# A minibinder against chloramphenicol resistance protein

The target is chloramphenicol resistance protein, possibly a single domain of it. The site combines acidic, polar and aromatic side chains on strands with isoleucines in loops, and an 80-residue minibinder faces it with its second and third helices. Every structure and binding effect described here is computed, not measured.

Target sequence: MNIVEKMQEILTSFPKIKNLHIDYNENAPDEFGLYPTGDRLVSEDIIGNQERSHTFILYATFQSFNDYDRLQNSGLLLELQHWFESPDWQNFVLSSCNTDLEVSTEIDGGEYFGTLEKITCANGMLFSIPDNNLNSAVRYQLQITADYTINI

Starting binder: SDALFNKLTADEKYQGRRVADNVQRAVSYLRNGDPRGRASALRLLEKLREVADNDRFSADLRAVIRAHLRYLEAKKREYQ

Folding the sequences together gives this model.
């Protein structure tokens, strides 16, 4: 699994994340979209092992009629952030997700392996306000950063 | 040996420990017989040779790298 596939697999293991899509999101309640936004080299050692960082935006669409609903919906994003940023997150992935921490990538026909080392989240907020012509669907966003290695 | 490693600067010691970790990972791949792990170990051998021959690195660091190179070559032969 590459880093994008790995993040998708981890996120789909959360019971409260439903209908997760890559690079699009349905404009309906209980729809989620994961948008990979970039990958960068952080460092490289003398033998060519890399530390890399991949960024994502997670969009979550919920039904929201009042302040209580909005508070509950933003609470899900905060819960997700706390899970990823807890010291136990790797054990959570290994025990509760249908995947491991191994990342792979193909470069010029060669397969390289590494490890997902850290997940951080930021900027959890209301992204859009529902219009009044249909329903009270609101969209929230969460920025996700995955730090991983690629070994030669 | 410990004497050679102790001559290294702090940054060189850090790099040497990183190399040691990668060599142990490569040996594990070779022991397990995974063909993808064999390809990774061969790439590591090539990189170790490049570092060992590159005079931008200190002679003491290159000597440590050559010790790792010899060890990994021996393990590659053992697990063939």
């Amino acid at each position: 699994m590459n880093i994008v596939e790995k993040m998708q697999e981890i996120l789909t293991s959360f019971p409260k994340i439903k209908n997760l899509h890559i690079d699009y999101n349905e404009n309906a309640p209980d729809e989620f979209g994961l948008y990979p936004t970039g990958d960068r080299l952080v460092s490289e050692d003398i033998i060519g092992n890399q530390e890399r960082s991949h960024t994502f935006i997670l969009y979550a669409t919920f039904q929201s009629f009042n302040d209580y609903d909005r508070l509950q919906n933003s609470g899900l994003l905060l819960e997700l952030q706390h899970w990823f940023e807890s010291p136990d997150w790797q054990n959570f992935v290994l025990s509760s997700c249908n995947t491991d921490l191994e990342v792979s990538t193909e470069i010029d026909g060669g397969e390289y392996f590494g490890t997902l080392e850290k997940i951080t989240c930021a900027n959890g907020m209301l992204f859009s306000i529902p219009d009044n012509n249909l329903n009270s669907a609101v969209r929230y966003q969460l920025q996700i950063t995955a730090d991983y290695t690629i070994n030669i | 040996s410990d004497a050679l490693f102790n001559k290294l600067t702090a940054d060189e010691k850090y790099q040497g420990r990183r190399v040691a970790d990668n060599v142990q990972r490569a040996v594990s791949y070779l022991r397990n017989g995974d063909p993808r792990g064999r390809a990774s170990a061969l790439r590591l051998l090539e990189k170790l040779r490049e570092v060992a021959d590159n005079d931008r690195f200190s002679a003491d660091l290159r000597a440590v790298i050559r010790a790792h190179l010899r060890y990994l070559e021996a393990k590659k032969r053992e697990y063939q």

Each mutant is built on the best design so far and compared with it. All swaps are in the binder.

Mutant 1. With Arg36His, predicted binding is about equivalent to that of the starting design. Arg36, on helix 3, rests against the target's Phe113, and histidine does the same. Either flat group seems adequate for this contact, and the starting design stays in place.

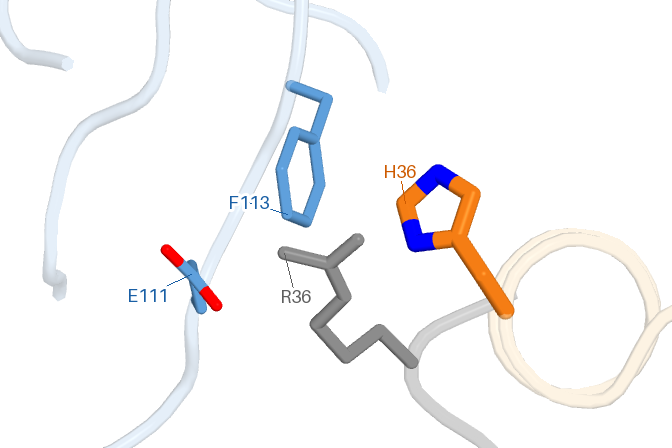
Arg36His near the target's Glu111 and Phe113, with the old side chain gray, the new one orange and target residues blue. Here and below, any dashes link polar atoms that lie close in one sampled model; the text follows the consensus of the predictions, so the two can differ.

Mutant 2. Once Arg43Trp is introduced, the modelled interaction weakens. Arg43, on helix 3, donates a hydrogen bond to the target's Glu111 backbone and lies along Tyr112 and Ile152. A rigid indole may be unable to combine that reach and packing, but the mutant cannot be placed reliably, so its contacts are unknown.

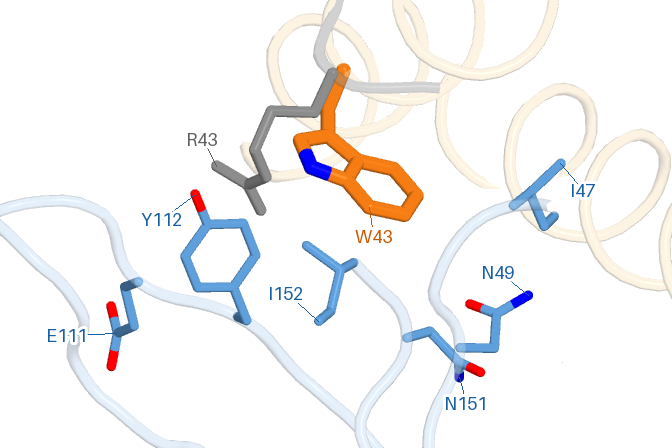
Arg43Trp with the target's Glu111, Tyr112 and Ile152.

Mutant 3. The predicted change for Arg43Gln+Lys47Arg is a decrease in binding. Glutamine shortens and neutralizes position 43, while arginine broadens the tip of Lys47, a helix 3 residue lying against the target's Ile47 and Ile152. No dependable binding geometry emerges, and either swap could be responsible.

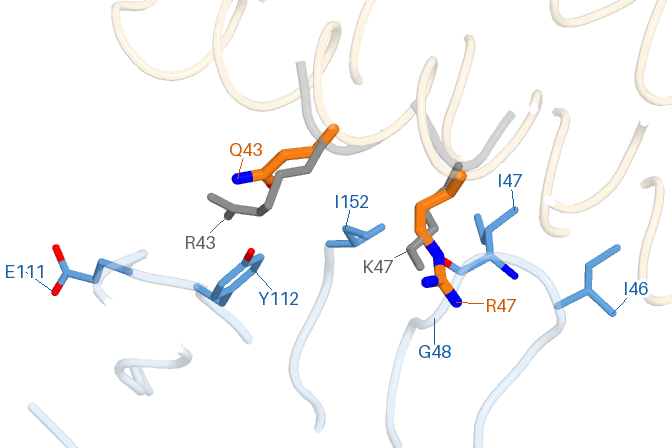
Arg43Gln+Lys47Arg with the target's Ile47, Glu111, Tyr112 and Ile152.

Mutant 4. Given Phe57Tyr, binding is expected to be essentially unaltered. This loop residue touches the target's Ile46 with either ring, and the added hydroxyl finds no partner on the target. The swap is not kept.

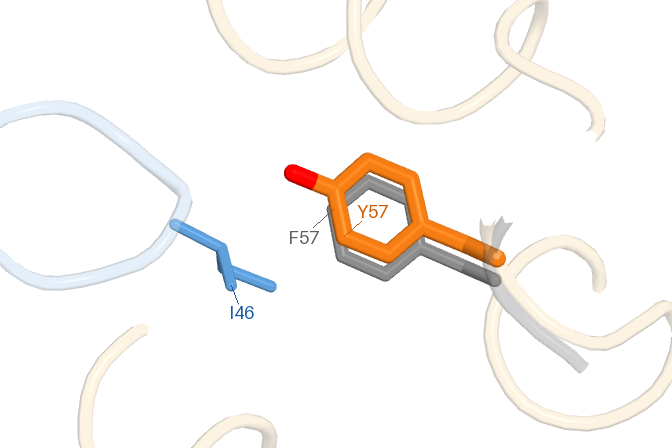
Phe57Tyr beside the target's Ile46.

Mutant 5. The computed effect of Val51Ile on binding is a large improvement. Both side chains reach from helix 3 to the target's Ile46, and the extra carbon plausibly makes a snugger hydrophobic fit. Elsewhere, the binder's Tyr29 now meets Phe113, Arg36 meets Glu111, and Leu44 meets Ile47, although Val19 loses touch with Ile47. The whole binder may be settling differently. This becomes the best design so far.

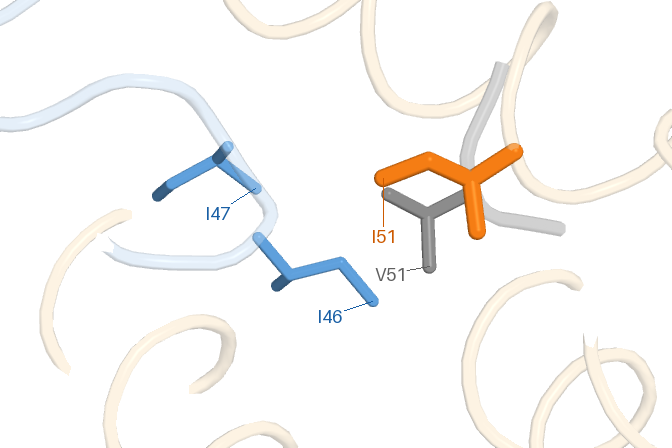
Val51Ile with the target's Ile46 and Ile47.

Mutant 6. Modelling suggests that with Asn22Phe+Ser40Tyr the binder loses much affinity. On helix 2, Phe22 still touches the target's Ile47 but trades a hydrogen bond to Asn49 for packing. On helix 3, Tyr40 leans against Asn151 and gives up serine's hydrogen bond to the Ile152 backbone. The binder's Arg36 and Arg43 also lose their links to Glu111. Two new rings may crowd this region, and the pair is dropped.

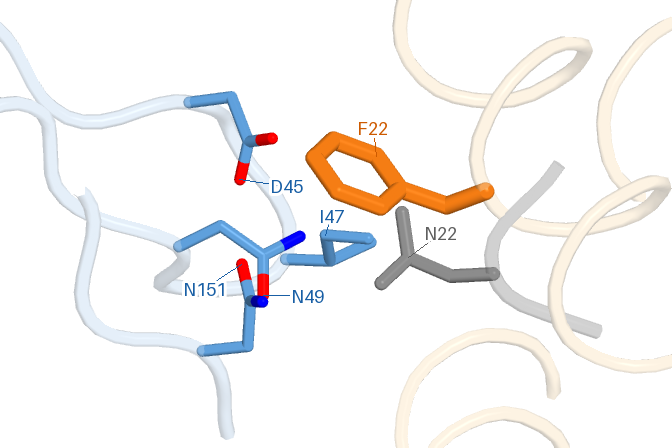
Asn22Phe with the target's Ile47, Asn49 and Asn151.

Mutant 7. Against the best design so far, Arg36Glu is predicted to bind far worse. In that design, Arg36 forms salt bridges with the target's Glu102 and Glu111 as well as touching Phe113. Glutamate loses these and puts a negative charge close to Glu111. Repulsion probably also explains why the binder's Arg43 lets go of the Glu111 backbone.

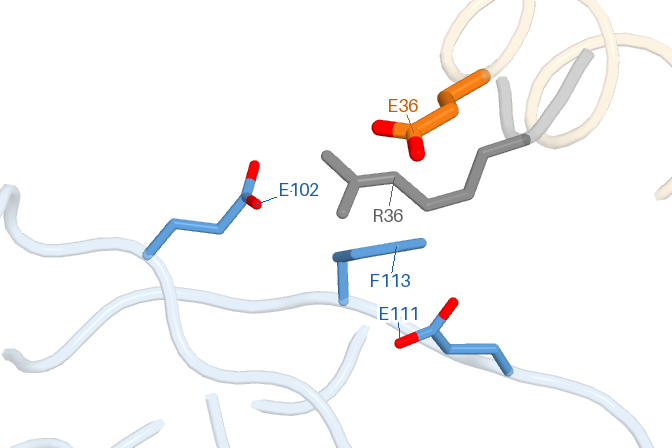
Arg36Glu with the target's Glu102, Glu111 and Phe113.

Mutant 8. When Thr9Asn+Ser40Tyr is introduced, the predicted interaction weakens. Loop position 9 has no lasting contact with the target before or after. Tyr40 rests against the target's Ile152 instead of hydrogen bonding to its backbone, a role the binder's Arg43 takes up. The Tyr29–Phe113 and Arg36–Glu111 contacts between binder and target disappear. Position 40 is the likelier cause, though the pair cannot establish this.

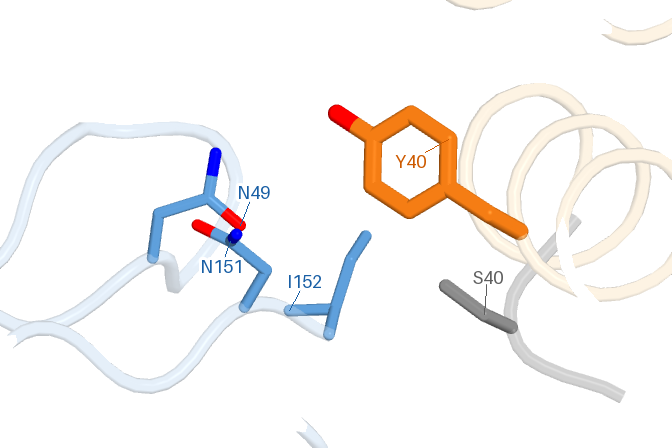
Ser40Tyr with the target's Asn49, Asn151 and Ile152.

Mutant 9. For Asn22Ile+Arg43Met, the computed change in binding is a large decrease. Both new side chains are nonpolar, unable to donate the hydrogen bonds that Asn22 makes to the target's Asn49 and Arg43 to the Glu111 backbone. The mutant's placement is too uncertain to read contacts from. The result fits the earlier losses on replacing Arg43, without isolating that swap.

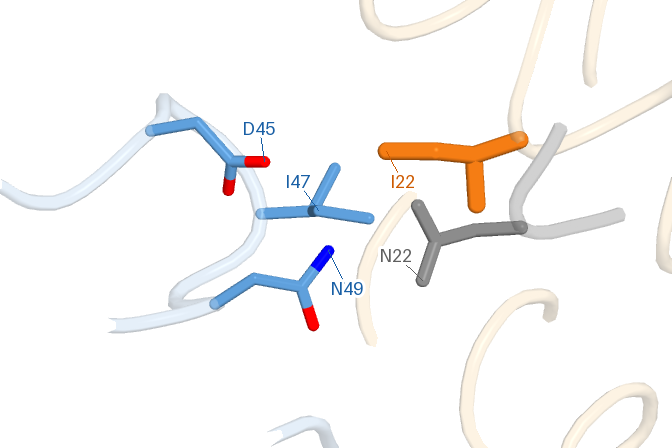
Asn22Ile with the target's Asp45, Ile47 and Asn49.

Mutant 10. Given Arg36Met+Leu44Val, binding is expected to be greatly diminished. Methionine preserves packing against the target's Glu111 and Phe113 but cannot form salt bridges. On helix 3, the shorter Val44 still reaches the target's Ile47 but no longer Ile152. Lost charge pairing and lost hydrophobic cover may both contribute.

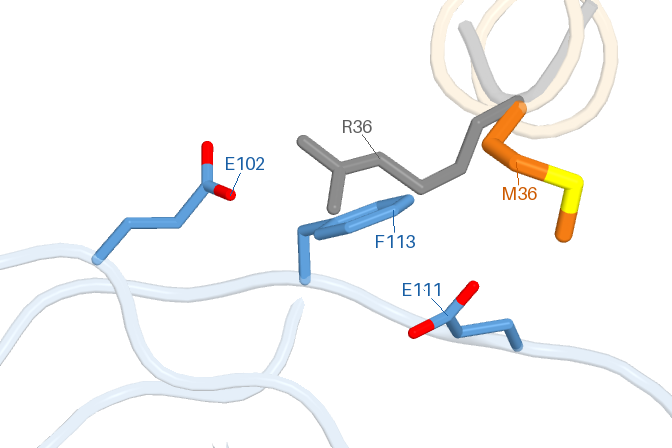
Arg36Met with the target's Glu102, Glu111 and Phe113.

Mutant 11. The modelled effect of Asn22Tyr+Tyr29Met is a large reduction in binding. Tyr22 hydrogen bonds to the target's Asp45 instead of Asn49 and touches both, along with Ile47. Further along helix 2, Met29 fails to hold the contact that tyrosine made with the target's Phe113. The binder's Arg36 also parts from Glu111, and Ser40 loses its bond to Ile152. The new contacts apparently cannot offset these losses.

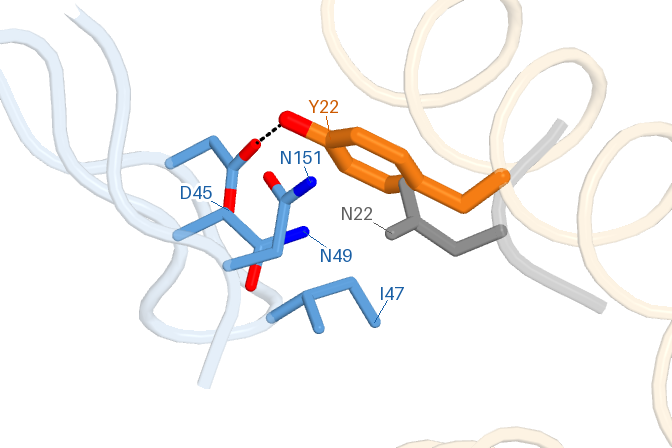
Asn22Tyr with the target's Asp45, Ile47, Asn49 and Asn151.

Mutant 12. With Ser40Tyr alone, modelling suggests that the binder loses affinity. As in mutant 8, the ring lies against the target's Ile152, serine's backbone hydrogen bond goes, and the binder's Tyr29 and Arg36 separate from Phe113 and Glu111, respectively. This swap is thus enough to account for that earlier loss. A small hydroxyl side chain seems to let the helix sit more favorably.

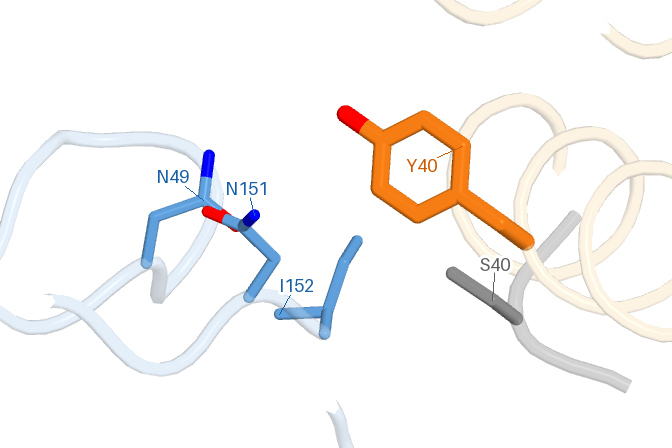
Ser40Tyr with the target's Asn49, Asn151 and Ile152.

Mutant 13. Asn54Asp is predicted to bind about as well as the best design so far. Neither side chain at this loop position stays in contact with the target, so the added charge presumably has little to act on. The swap is not carried forward.

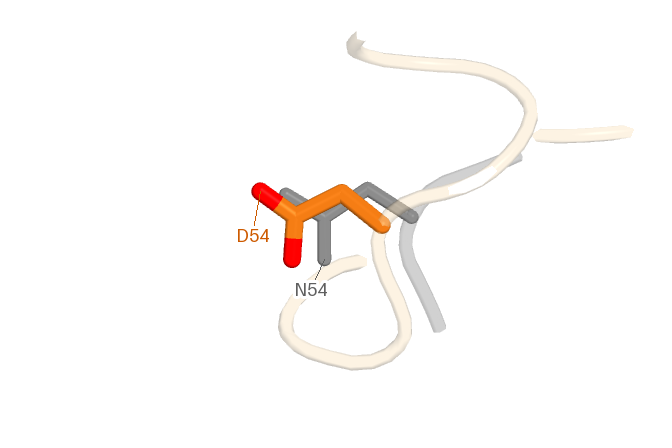
Asn54Asp, with no target residue near enough to be drawn.

Mutant 14. Once Tyr29Trp is introduced, the computed interaction weakens sharply. Tryptophan does not maintain tyrosine's contact with the target's Phe113, and the binder's Arg36 loses its salt bridge to Glu111. Since methionine also missed Phe113, the fit seems to depend on tyrosine's particular shape, beyond mere hydrophobicity or aromaticity.

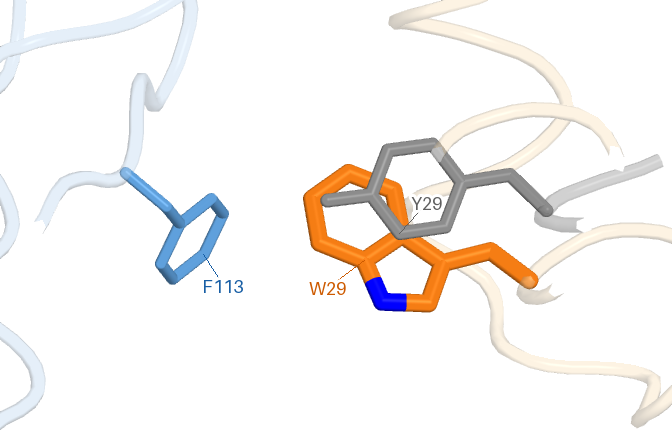
Tyr29Trp near the target's Phe113.

Mutant 15. The predicted change for Asn22Phe+Asp55Pro is an increase in binding. Phe22 forgoes the hydrogen bond to the target's Asn49 but spreads across Ile47, Asn49 and Asn151. The binder's Gln15 gains contact with Asp45, and Val19 regains Ile47. Position 55 stays clear of the target, though proline may stiffen its loop. In mutant 6, Phe22 was paired with Tyr40, which occupied Asn151 itself. Neither of the present swaps is tested alone, so the credit cannot be divided, and both enter the best design so far.

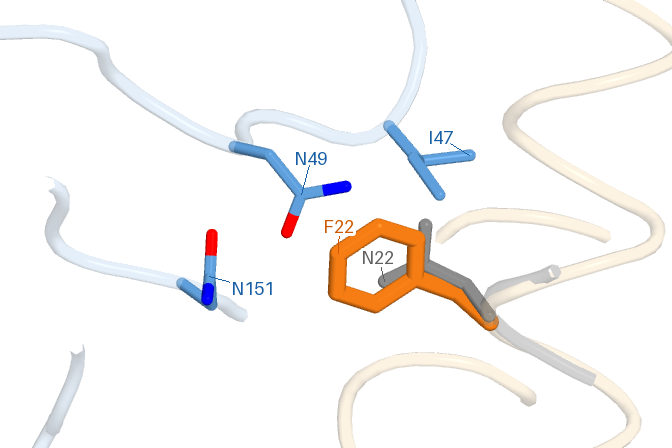
Asn22Phe with the target's Ile47, Asn49 and Asn151.

Mutant 16. Given Ile51Lys, binding is expected to fall steeply. A flexible, charged side chain replaces the branched hydrocarbon that lay against the target's Ile46. The model finds no trustworthy arrangement of the complex, but the cost of burying a charge beside isoleucine is a plausible reason.

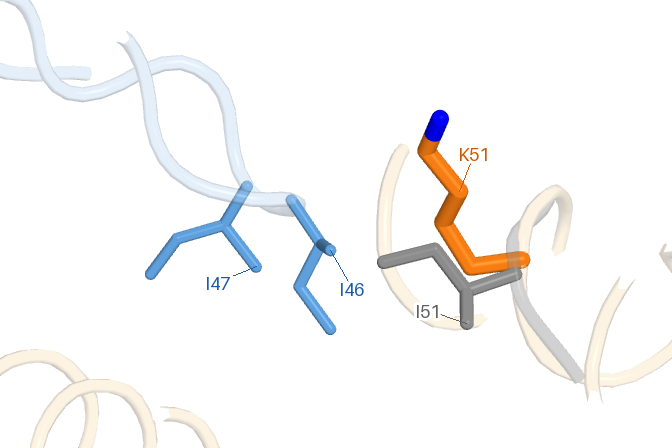
Ile51Lys, overlaid on the earlier design's pose, with the target's Ile46 and Ile47.

Mutant 17. The predicted effect of Gln15Trp is a large reduction in binding. Gln15, on helix 2, touches the target's Asp45 and Ile46 and hydrogen bonds to the Ile46 backbone. Tryptophan keeps the packing but not the bond. The binder's Val19 loses Ile46 and Ile47, and Tyr29 loses Phe113, suggesting that the bulky ring displaces the helix.

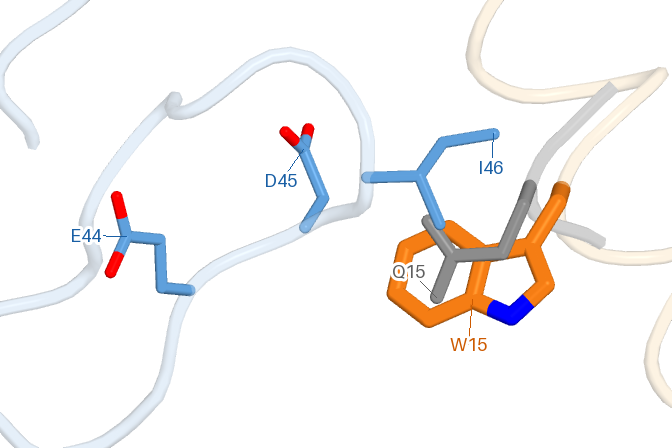
Gln15Trp with the target's Glu44, Asp45 and Ile46.

The best design overall is mutant 15, which carries Asn22Phe+Val51Ile+Asp55Pro. It is predicted to bind far better than the starting design, with a confidently modelled interface.

Final binder: SDALFNKLTADEKYQGRRVADFVQRAVSYLRNGDPRGRASALRLLEKLREIADNPRFSADLRAVIRAHLRYLEAKKREYQ

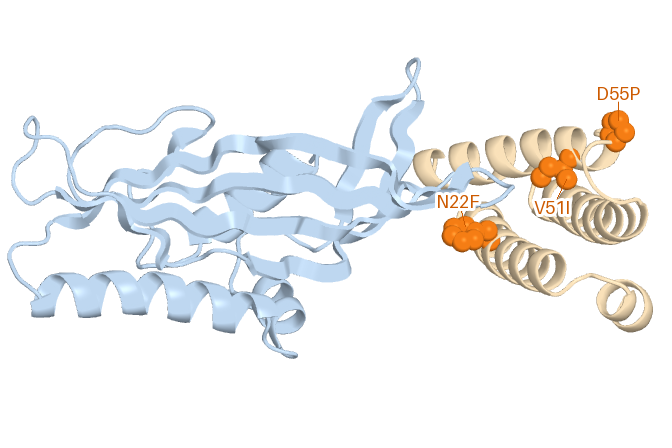
The final complex, with the target pale blue, the binder pale orange and the side chains that differ from the start as orange spheres.

For this target, the predictions favor close hydrophobic cover of Ile46, Ile47 and Ile152. Isoleucine at binder position 51 gives the clearest gain, alongside Val19, Leu44, the aliphatic stem of Lys47, and phenylalanine or tyrosine at 57. Phenylalanine at 22 is favored when accompanied by Pro55 and Ser40, and tyrosine at 29 suits the target's Phe113.

Around this cover, the predictions favor polar side chains that reach specific partners. Gln15, Ser40 and Arg43 bond to the target's backbone at Ile46, Ile152 and Glu111, respectively. Arg18, never varied, pairs with Asp45, and Arg36 pairs with Glu102 and Glu111, although histidine serves equally in the starting design, which lacks those salt bridges. The predictions argue against a negative charge at 36, lysine at 51, tryptophan at 15 or 29, tyrosine at 40, and giving up Arg43.